# A nanobody against an archaeal histone-like protein

A helical glutamate, hydrogen-bonded to the backbone of the starting nanobody's CDR2 loop, marked this site on an archaeal protein of the histone-like transcription factor (CBF/NF-Y) and archaeal histone family. Every structure and binding outcome described here was computed, not measured.

Target sequence: MAKNELPLASVARLLKNVGAQRISDKAVVAYAEVLEEAATKLSIEAVDIAKNSGRKTIKDTDIKLALASICTCKK

Starting nanobody: QVQLVESGGGLVQAGGSLRLSCAASRRSFEIYSMAWFRQAPGKEREFVAKIYWLFGVTTYGDSVKGRFTISRDKGKNTVYLQMDSLKPEDTAVYYCAARVVLELDGKVKILVYWGQGTQVTVSS

Modelled complex:
């Protein structure tokens, strides 16, 4: 119940890999929570894509298509 | 200390509707998500619905999908559960839960707080 779905060390490493020198404990937790919510939204879309294709198995193409359908990165 | 106060439970006939509310009491913490669980006599506690606080993404248990809707009011630190098309099988004590971040003894902690529960009884 209190456990994050995403390991805190893993999400902290993502920040360090792009140049973060120091990361507060609150920042790591906030990042993990933001990522979990975003991943949940993407997962819902991927499941719907598989369902609409008559499948129960999630394919890598479902993940990629789900990302494209929810990403508004340009604007 | 965080307190969660549920309300809105009661007795309703099958096919009817109820709306549950759960308010979180204080400002010294950040809510990351809130959820509803339920427990019928002699059964394990069952996940009902969850809402993430930042963007409002929702998930549902299979047995309630399409009939129940979870929502939140960020300004009131309150989560709601709209329960439609109620069945006798929905009879249970409904518990509100909140996943929060706070500082205890100088350390950041992620904690889950639970409400006391509210009874929902669906008669046939």
């Amino acid at each position: 119940m209190a456990k994050n779905e995403l390991p805190l060390a893993s999400v902290a490493r993502l920040l360090k890999n792009v140049g973060a020198q120091r990361i507060s404990d609150k920042a790591v937790v906030a990042y993990a929570e933001v990522l979990e919510e975003a991943a949940t939204k993407l997962s819902i879309e991927a499941v719907d894509i598989a369902k609409n294709s008559g499948r129960k198995t999630i394919k890598d193409t479902d993940i990629k298509l789900a990302l494209a359908s929810i990403c508004t990165c340009k604007k | 200390q965080v307190q969660l106060v549920e309300s809105g439970g009661g007795l309703v006939q099958a096919g009817g509707s109820l709306r549950l509310s759960c308010a979180a009491s204080r400002r010294s913490f950040e809510i990351y998500s809130m959820a509803w669980f339920r427990q019928a006599p002699g059964k394990e506690r069952e996940f009902v619905a969850k809402i993430y606080w930042l963007f409002g993404v929702t998930t549902y248990g299979d047995s309630v999908k399409g009939r129940f809707t979870i929502s939140r009011d960020k300004g009131k630190n309150t989560v709601y559960l709209q329960m439609d098309s109620l069945k006798p099988e929905d009879t249970a004590v409904y518990y509100c839960a909140a996943r929060v971040v706070l500082e205890l003894d100088g350390k950041v902690k992620i904690l889950v707080y639970w409400g006391q529960g509210t009874q929902v009884t669906v008669s046939s």

Numbering runs sequentially along each chain, with no antibody scheme. The glutamate was the target's Glu37. The nanobody's CDR1 lay near target Val29 and Glu33, while CDR3 reached both the helix and the target's N-terminal tail. Each step mutated the parent, meaning the best design up to that point. Mutated residues are always the binder's.

## CDR2 and the acidic helix

Step 1 was Phe55Arg. Phe55 had rested against target Glu37 and hydrogen-bonded to it through the backbone. Predicted binding was reduced, and the parent stayed. Arginine kept both interactions but formed no salt bridge. Elsewhere, binder Tyr32 gained hydrogen bonds, while Lys50 lost its salt bridge to target Glu36 and Arg99 lost bonds to the tail, suggesting an unhelpful shift in the fit.

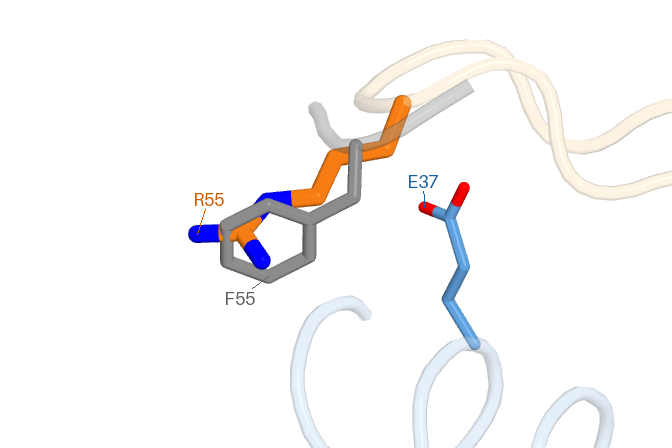
Phe55Arg beside target Glu37, with the old side chain gray, the new one orange and target residues blue. Each close-up shows one of several predicted models, with close polar atoms joined by dashes; the discussion ignores those that don't recur across predictions.

Step 2, Tyr52Asn, replaced a tyrosine that hydrogen-bonded to target Glu36 and Thr40 and packed against both, as well as Glu37. Predicted engagement faded sharply, and the mutation was discarded. No reliable pose emerged. Asparagine can hydrogen-bond, but it probably lacked the reach and flat surface of the ring.

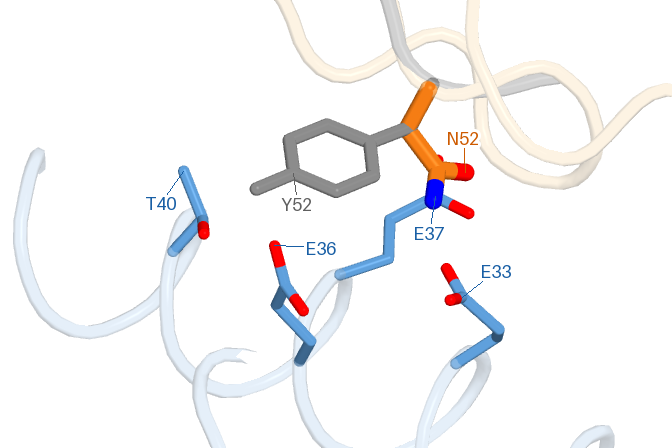
Tyr52Asn overlaid on the parent's pose, with target Glu33, Glu36, Glu37 and Thr40.

## CDR1 and its neighbours

Step 3 combined Tyr32His/Thr58Leu. Tyr32 had lain against target Val29, Ala30 and Glu33, while Thr58 only grazed Ile44. The computed outcome was no real change in binding, so the parent was retained. His32 gave up Ala30 but added a hydrogen bond to Glu33, and Leu58 remained peripheral. Small gains and losses may have cancelled.

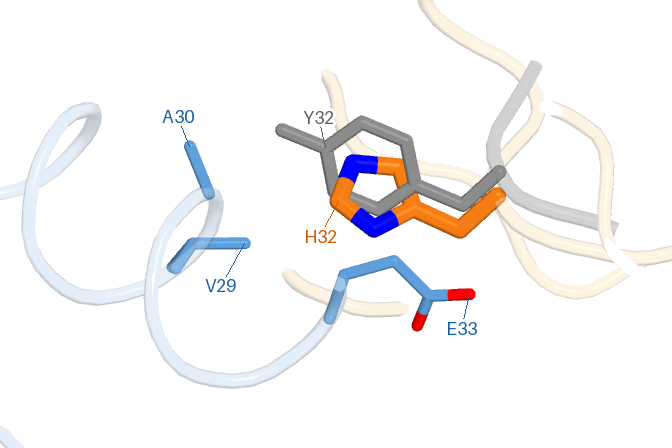
Tyr32His with target Val29, Ala30 and Glu33.

Step 4, Ser33Ile, changed a residue with no steady target contact. The variant was predicted to bind better and became the parent. Ile33 packed against target Met1, plausibly giving that flexible, nonpolar side chain a better seat. Binder Arg99 also settled against Met1 and gained a salt bridge to Glu36, and Val101 reached target Val29. Some contacts lapsed, including the bridge from binder Lys50 to Glu36.

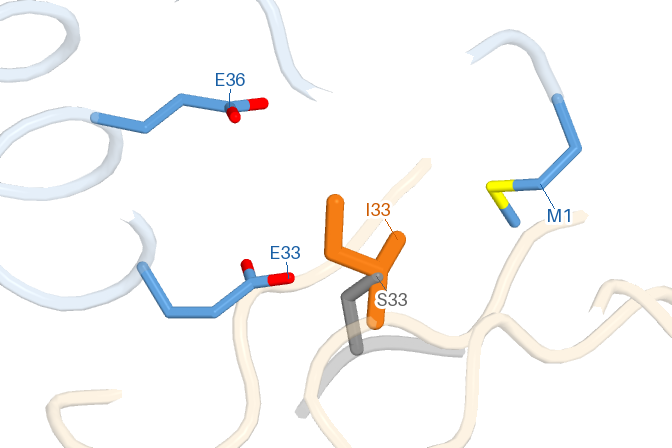
Ser33Ile with target Met1, Glu33 and Glu36.

## Along the helix face

Step 5 was Leu54Phe, at a leucine that only brushed target Val34 and Glu37. Modelled binding declined, and Leu54 stayed. The ring still skimmed Glu37 but no longer touched Val34. Such faint contacts did little to explain the loss.

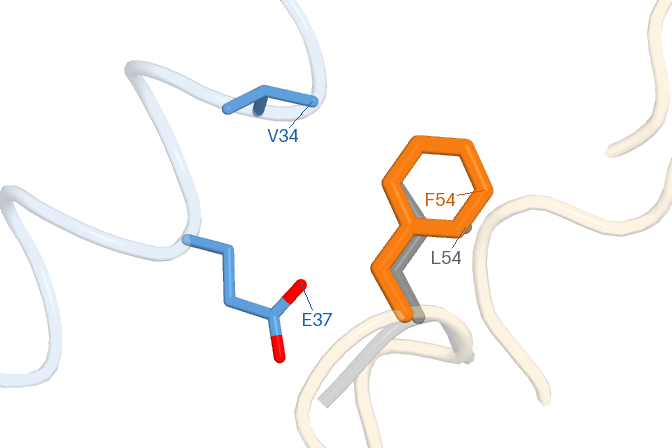
Leu54Phe with target Val34 and Glu37.

Step 6, Tyr52Ser, returned to the tyrosine lying across target Glu36, Glu37 and Thr40. Predicted engagement fell steeply, leaving the parent in place. The variant could not be placed with confidence. Serine retained a hydroxyl, but probably held it too close to the backbone to replace tyrosine's bonds, and offered little for packing.

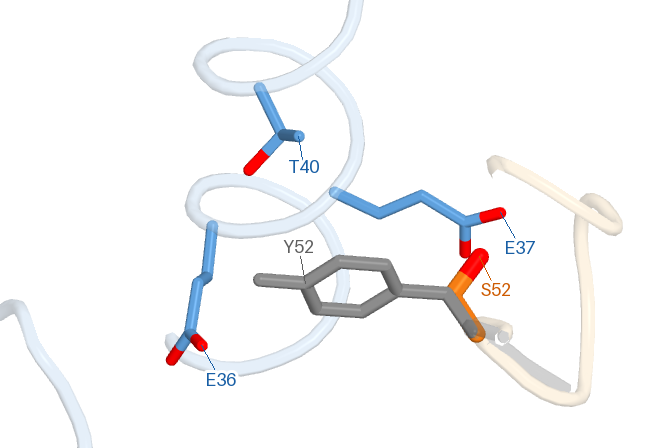
Tyr52Ser overlaid on the parent's pose, with target Glu36, Glu37 and Thr40.

Step 7 paired Tyr32Pro/Arg99Pro. Tyr32 had packed on target Glu33. Arg99 had lain against Met1 and Asn4, bonded to the Lys3 backbone and formed salt bridges with Glu33 and Glu36. The outcome was a large predicted loss of binding, and the pair was rejected. There was no dependable pose. Proline restricts the backbone and lacks an amide hydrogen, so loop distortion may have compounded the loss of both side chains.

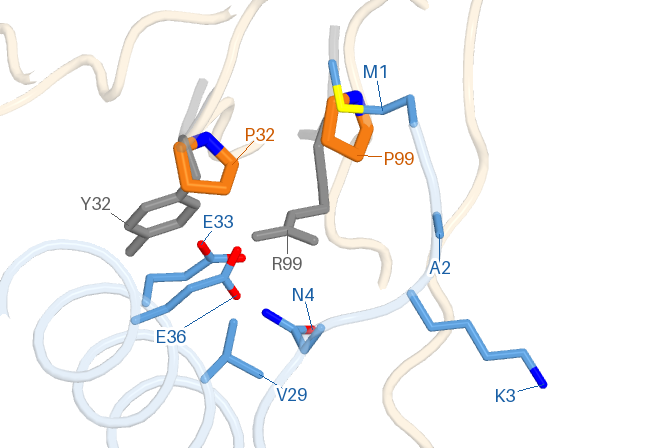
Tyr32Pro/Arg99Pro overlaid on the parent's pose, with target Met1 to Asn4, Val29, Glu33 and Glu36.

Step 8 was Val57Tyr. Val57 had nestled among target Glu37, Thr40 and Lys41, with its backbone bonded to Glu37. The variant was dropped, with far worse predicted binding. It yielded no convincing pose, perhaps because a large ring could not fit where valine had sat close against the helix.

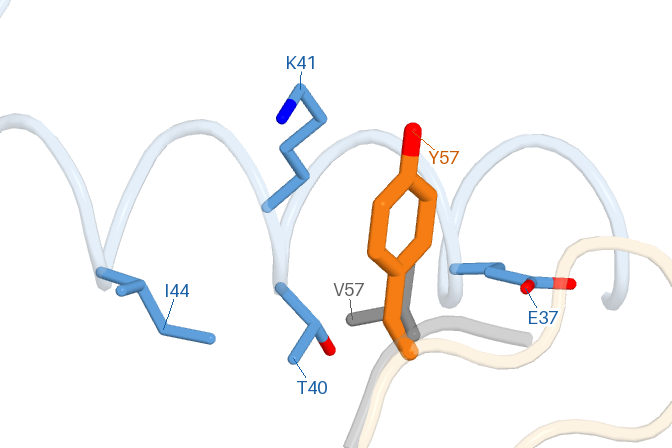
Val57Tyr with target Glu37, Thr40, Lys41 and Ile44.

## The CDR3 flanks

Step 9, Lys109His, altered a lysine that made no lasting contact with the target. Predicted binding was essentially unchanged, and the mutation was not carried forward. Histidine made no steady contact either, consistent with a position outside the interface.

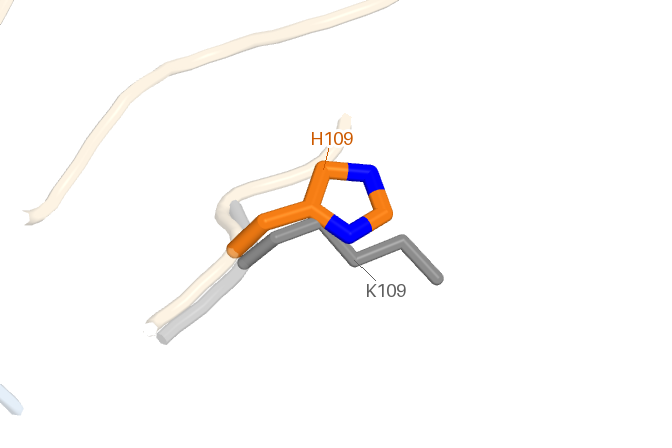
Lys109His, with no target residue close enough to be drawn.

Step 10 was Ala98Trp, at an alanine that just reached target Met1. Engagement weakened in the prediction, so Ala98 remained. Tryptophan touched Met1 no more firmly. The contacts gave no clear cause, though such bulk at the base of CDR3 may have strained the nanobody's own packing.

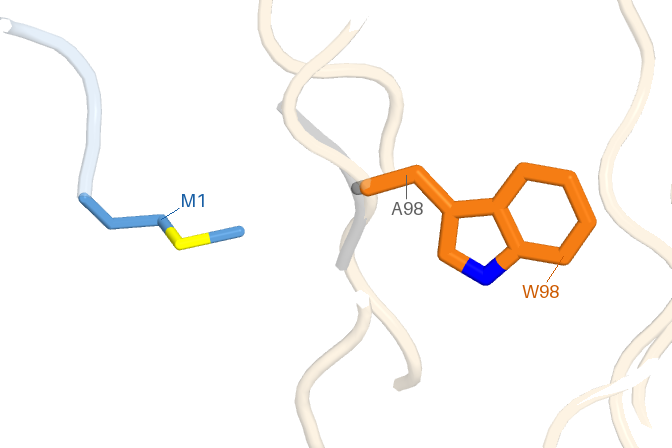
Ala98Trp with target Met1.

## Around Glu36 and Glu37

Step 11 combined Tyr52Leu/Val57Phe, replacing the residues that together covered target Glu36, Glu37, Thr40 and Lys41. The computed outcome was a severe loss of binding, and neither was kept. No trustworthy pose was found. Leucine could not supply tyrosine's hydrogen bonds and phenylalanine may have crowded the helix, but their effects could not be separated.

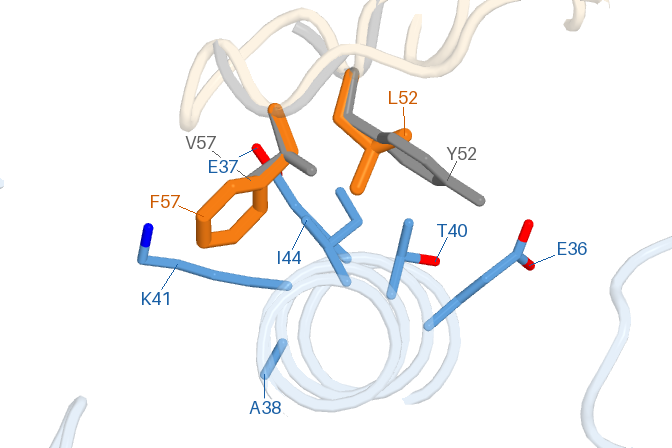
Tyr52Leu/Val57Phe overlaid on the parent's pose, with target Glu36, Glu37, Ala38, Thr40, Lys41 and Ile44.

Step 12, Arg99Thr, changed the arginine linking the target's tail to Glu33 and Glu36. The variant was predicted to bind worse and was set aside. Thr99 made only a hydrogen bond to the Ala2 backbone. Binder Ile33 and Val112 lost Met1, although Tyr32 picked up new contacts. A short, neutral side chain apparently could not both hold the tail and pair with the acidic helix.

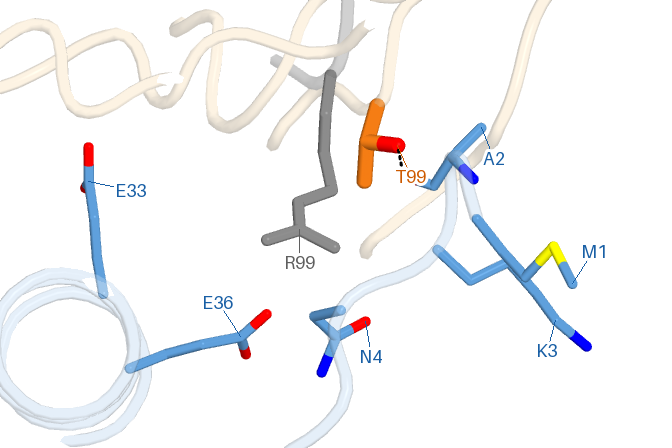
Arg99Thr with target Met1 to Asn4, Glu33 and Glu36.

Step 13 was Gly56Thr/Val101Ala. The Gly56 backbone had bonded to target Glu37, and Val101 had packed on Val29. Predicted binding was greatly reduced, and the parent stood. Thr56 preserved the backbone bond, Ala101 scarcely reached Val29, and binder Arg99 came away from Met1. Either the thinner packing or strain in the CDR2 turn, where glycine allows unusual backbone angles, could have been responsible.

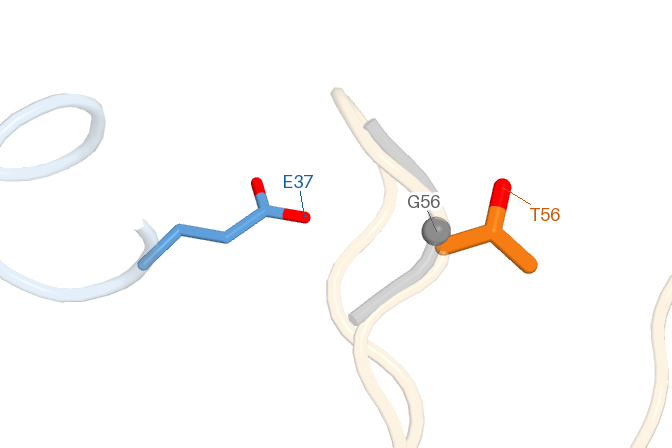
Gly56Thr with target Glu37.

Step 14, Val57Ser, revisited the valine set against target Glu37, Thr40 and Lys41. Modelled engagement faded markedly, so valine stayed. Serine kept the backbone bond and added another hydrogen bond to Glu37, but lost the packing on Thr40 and Lys41. Taken with the tyrosine result, this suggested a need for a compact nonpolar side chain, whose fit an extra hydrogen bond could not replace.

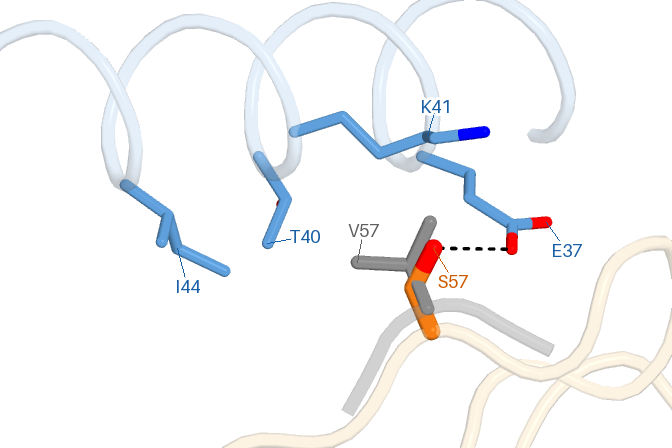
Val57Ser with target Glu37, Thr40, Lys41 and Ile44.

Step 15 paired Tyr52Gly/Gly56Gln. Tyr52 had bonded to target Glu36 and Thr40, and the Gly56 backbone to Glu37. The outcome was a heavy loss of predicted binding, and the pair was discarded. Gly52 barely reached Glu37, Gln56 kept the backbone bond, and binder Arg99 lost its bridge to Glu36. Removing the ring could have sufficed, given the earlier single mutations, so glutamine's share was unknown.

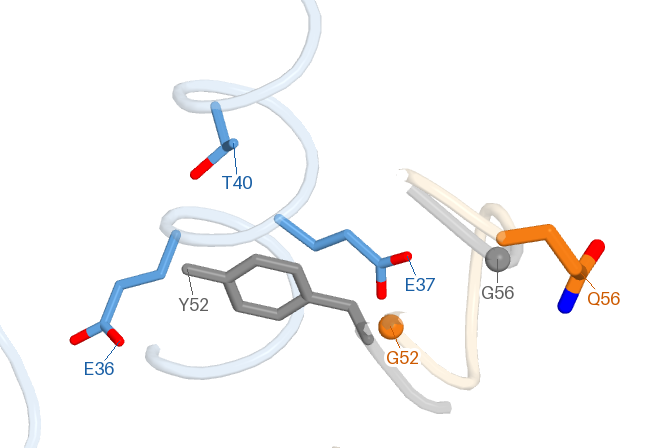
Tyr52Gly/Gly56Gln with target Glu36, Glu37 and Thr40.

Step 16 was Gly56Asp/Ile110Trp, changing the glycine bonded to target Glu37 and an isoleucine that packed on Val29. The variant was expected to bind far worse and was dropped. Asp56 retained the backbone bond but brought a negative charge near Glu37. Trp110 left Val29 to lie against Ala2 and Lys3 and hydrogen-bond to Glu33. Charge repulsion, strain in the turn and lost packing were all possible causes.

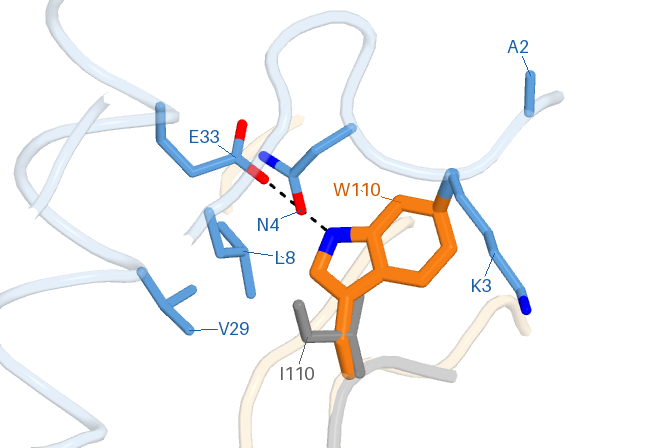
Ile110Trp with target Ala2, Lys3, Asn4, Leu8, Val29 and Glu33.

## Between the tail and the helix

Step 17 combined Glu30Ser/Tyr32Trp. Glu30 had made no stable target contact, and Tyr32 had packed only on Glu33. Predicted binding improved, and this variant became the parent. Trp32 spread across target Asn4, Ala32, Glu33 and Glu36, while Ser30 stayed clear. Binder Glu103 gained a salt bridge to Lys26 and Ile110 reached Asn4 and Leu8, although Arg99 let go of Met1 and Glu33. The broader ring offered a plausible explanation, but removing a negative charge near an acidic helix may also have helped.

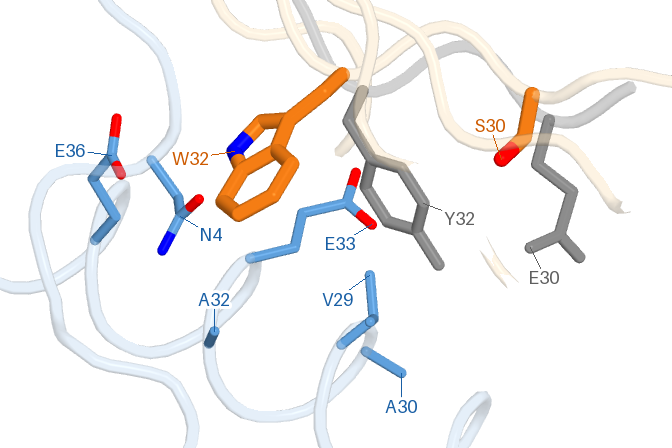
Glu30Ser/Tyr32Trp with target Asn4, Val29, Ala30, Ala32, Glu33 and Glu36.

Step 18, Trp32Phe, changed only the ring that spanned target Asn4, Ala32, Glu33 and Glu36. Computed engagement weakened, and tryptophan was retained. Phe32 touched just Val29 and Glu33, much as tyrosine and histidine had. This supported the inference that tryptophan's larger surface was useful for linking tail and helix.

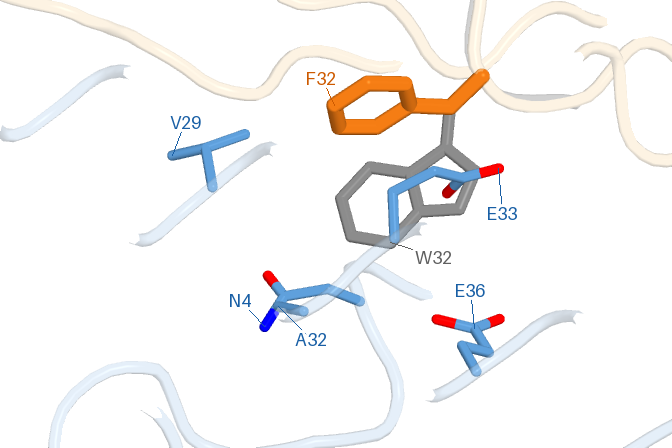
Trp32Phe with target Asn4, Val29, Ala32, Glu33 and Glu36.

## The CDR2 turn

Step 19 was Phe55Glu/Val57Ile. Both original residues had packed on target Glu37 and bonded to it through their backbones, and Val57 had also touched Thr40 and Lys41. The outcome was a large predicted loss of binding, so the parent remained. No pose could be assigned confidently. Glu55 may have repelled Glu37, or isoleucine may have overfilled a tight space; neither was tested alone.

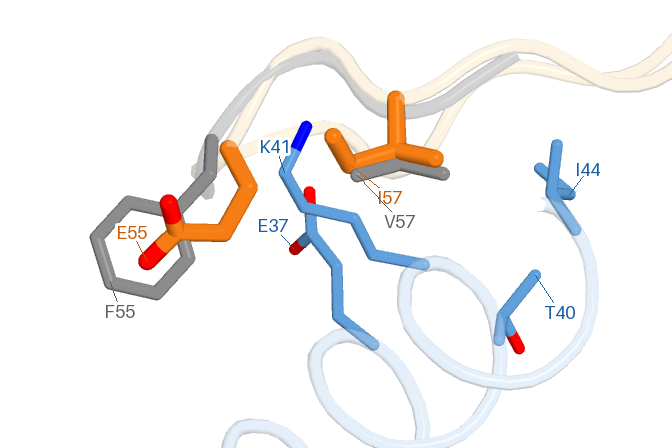
Phe55Glu/Val57Ile overlaid on the parent's pose, with target Glu37, Thr40, Lys41 and Ile44.

## The resulting interface

The best design overall came from step 17 and carried Glu30Ser/Tyr32Trp/Ser33Ile. It was predicted to bind far better than the starting nanobody, with moderate confidence in the modelled interface.

Final sequence: QVQLVESGGGLVQAGGSLRLSCAASRRSFSIWIMAWFRQAPGKEREFVAKIYWLFGVTTYGDSVKGRFTISRDKGKNTVYLQMDSLKPEDTAVYYCAARVVLELDGKVKILVYWGQGTQVTVSS

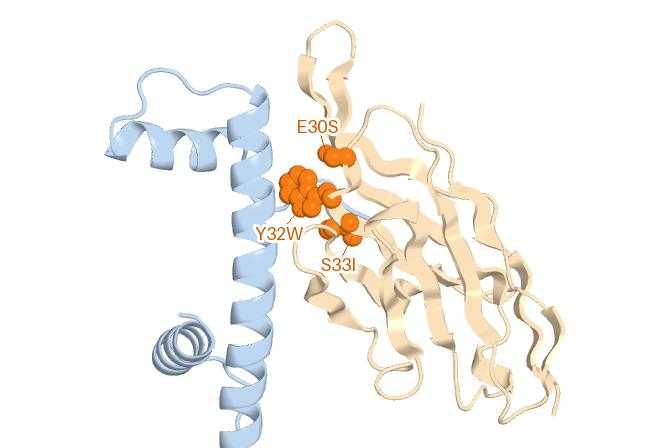
The whole final complex, with the target pale blue, the binder pale orange and the side chains that differ from the start as orange spheres.

## What the target wants from a binder

On the helix, the predictions favored tyrosine at binder position 52, supplying both a ring and hydrogen bonds to target Glu36 and Thr40. They favored compact, nonpolar valine at 57 against Thr40 and Lys41, with the backbone of residues 55 to 57 holding Glu37. Leu54 and Phe55 fared better than their replacements. Gly56 was the safest choice, although it was never mutated alone.

Toward the tail, they favored a broad tryptophan at 32 and a long, positive arginine at 99, each linking the tail to the acidic helix. Target Met1 suited nonpolar company from Ile33, alongside binder Phe37, Val112 and Trp114. Binder Val101 and Ile110 covered target Val29, and Glu103 paired with Lys26, though these contacts were not tested singly.

The predictions argued against shrinking positions 52 or 99, making 57 bulky or small and polar, and adding bulk at 98. Prolines at 32 and 99 and acidic residues beside Glu37 also looked risky, but appeared only in paired mutations. Overall, the favored binder left the CDR2 contacts intact and added packing where the target's tail met its helix.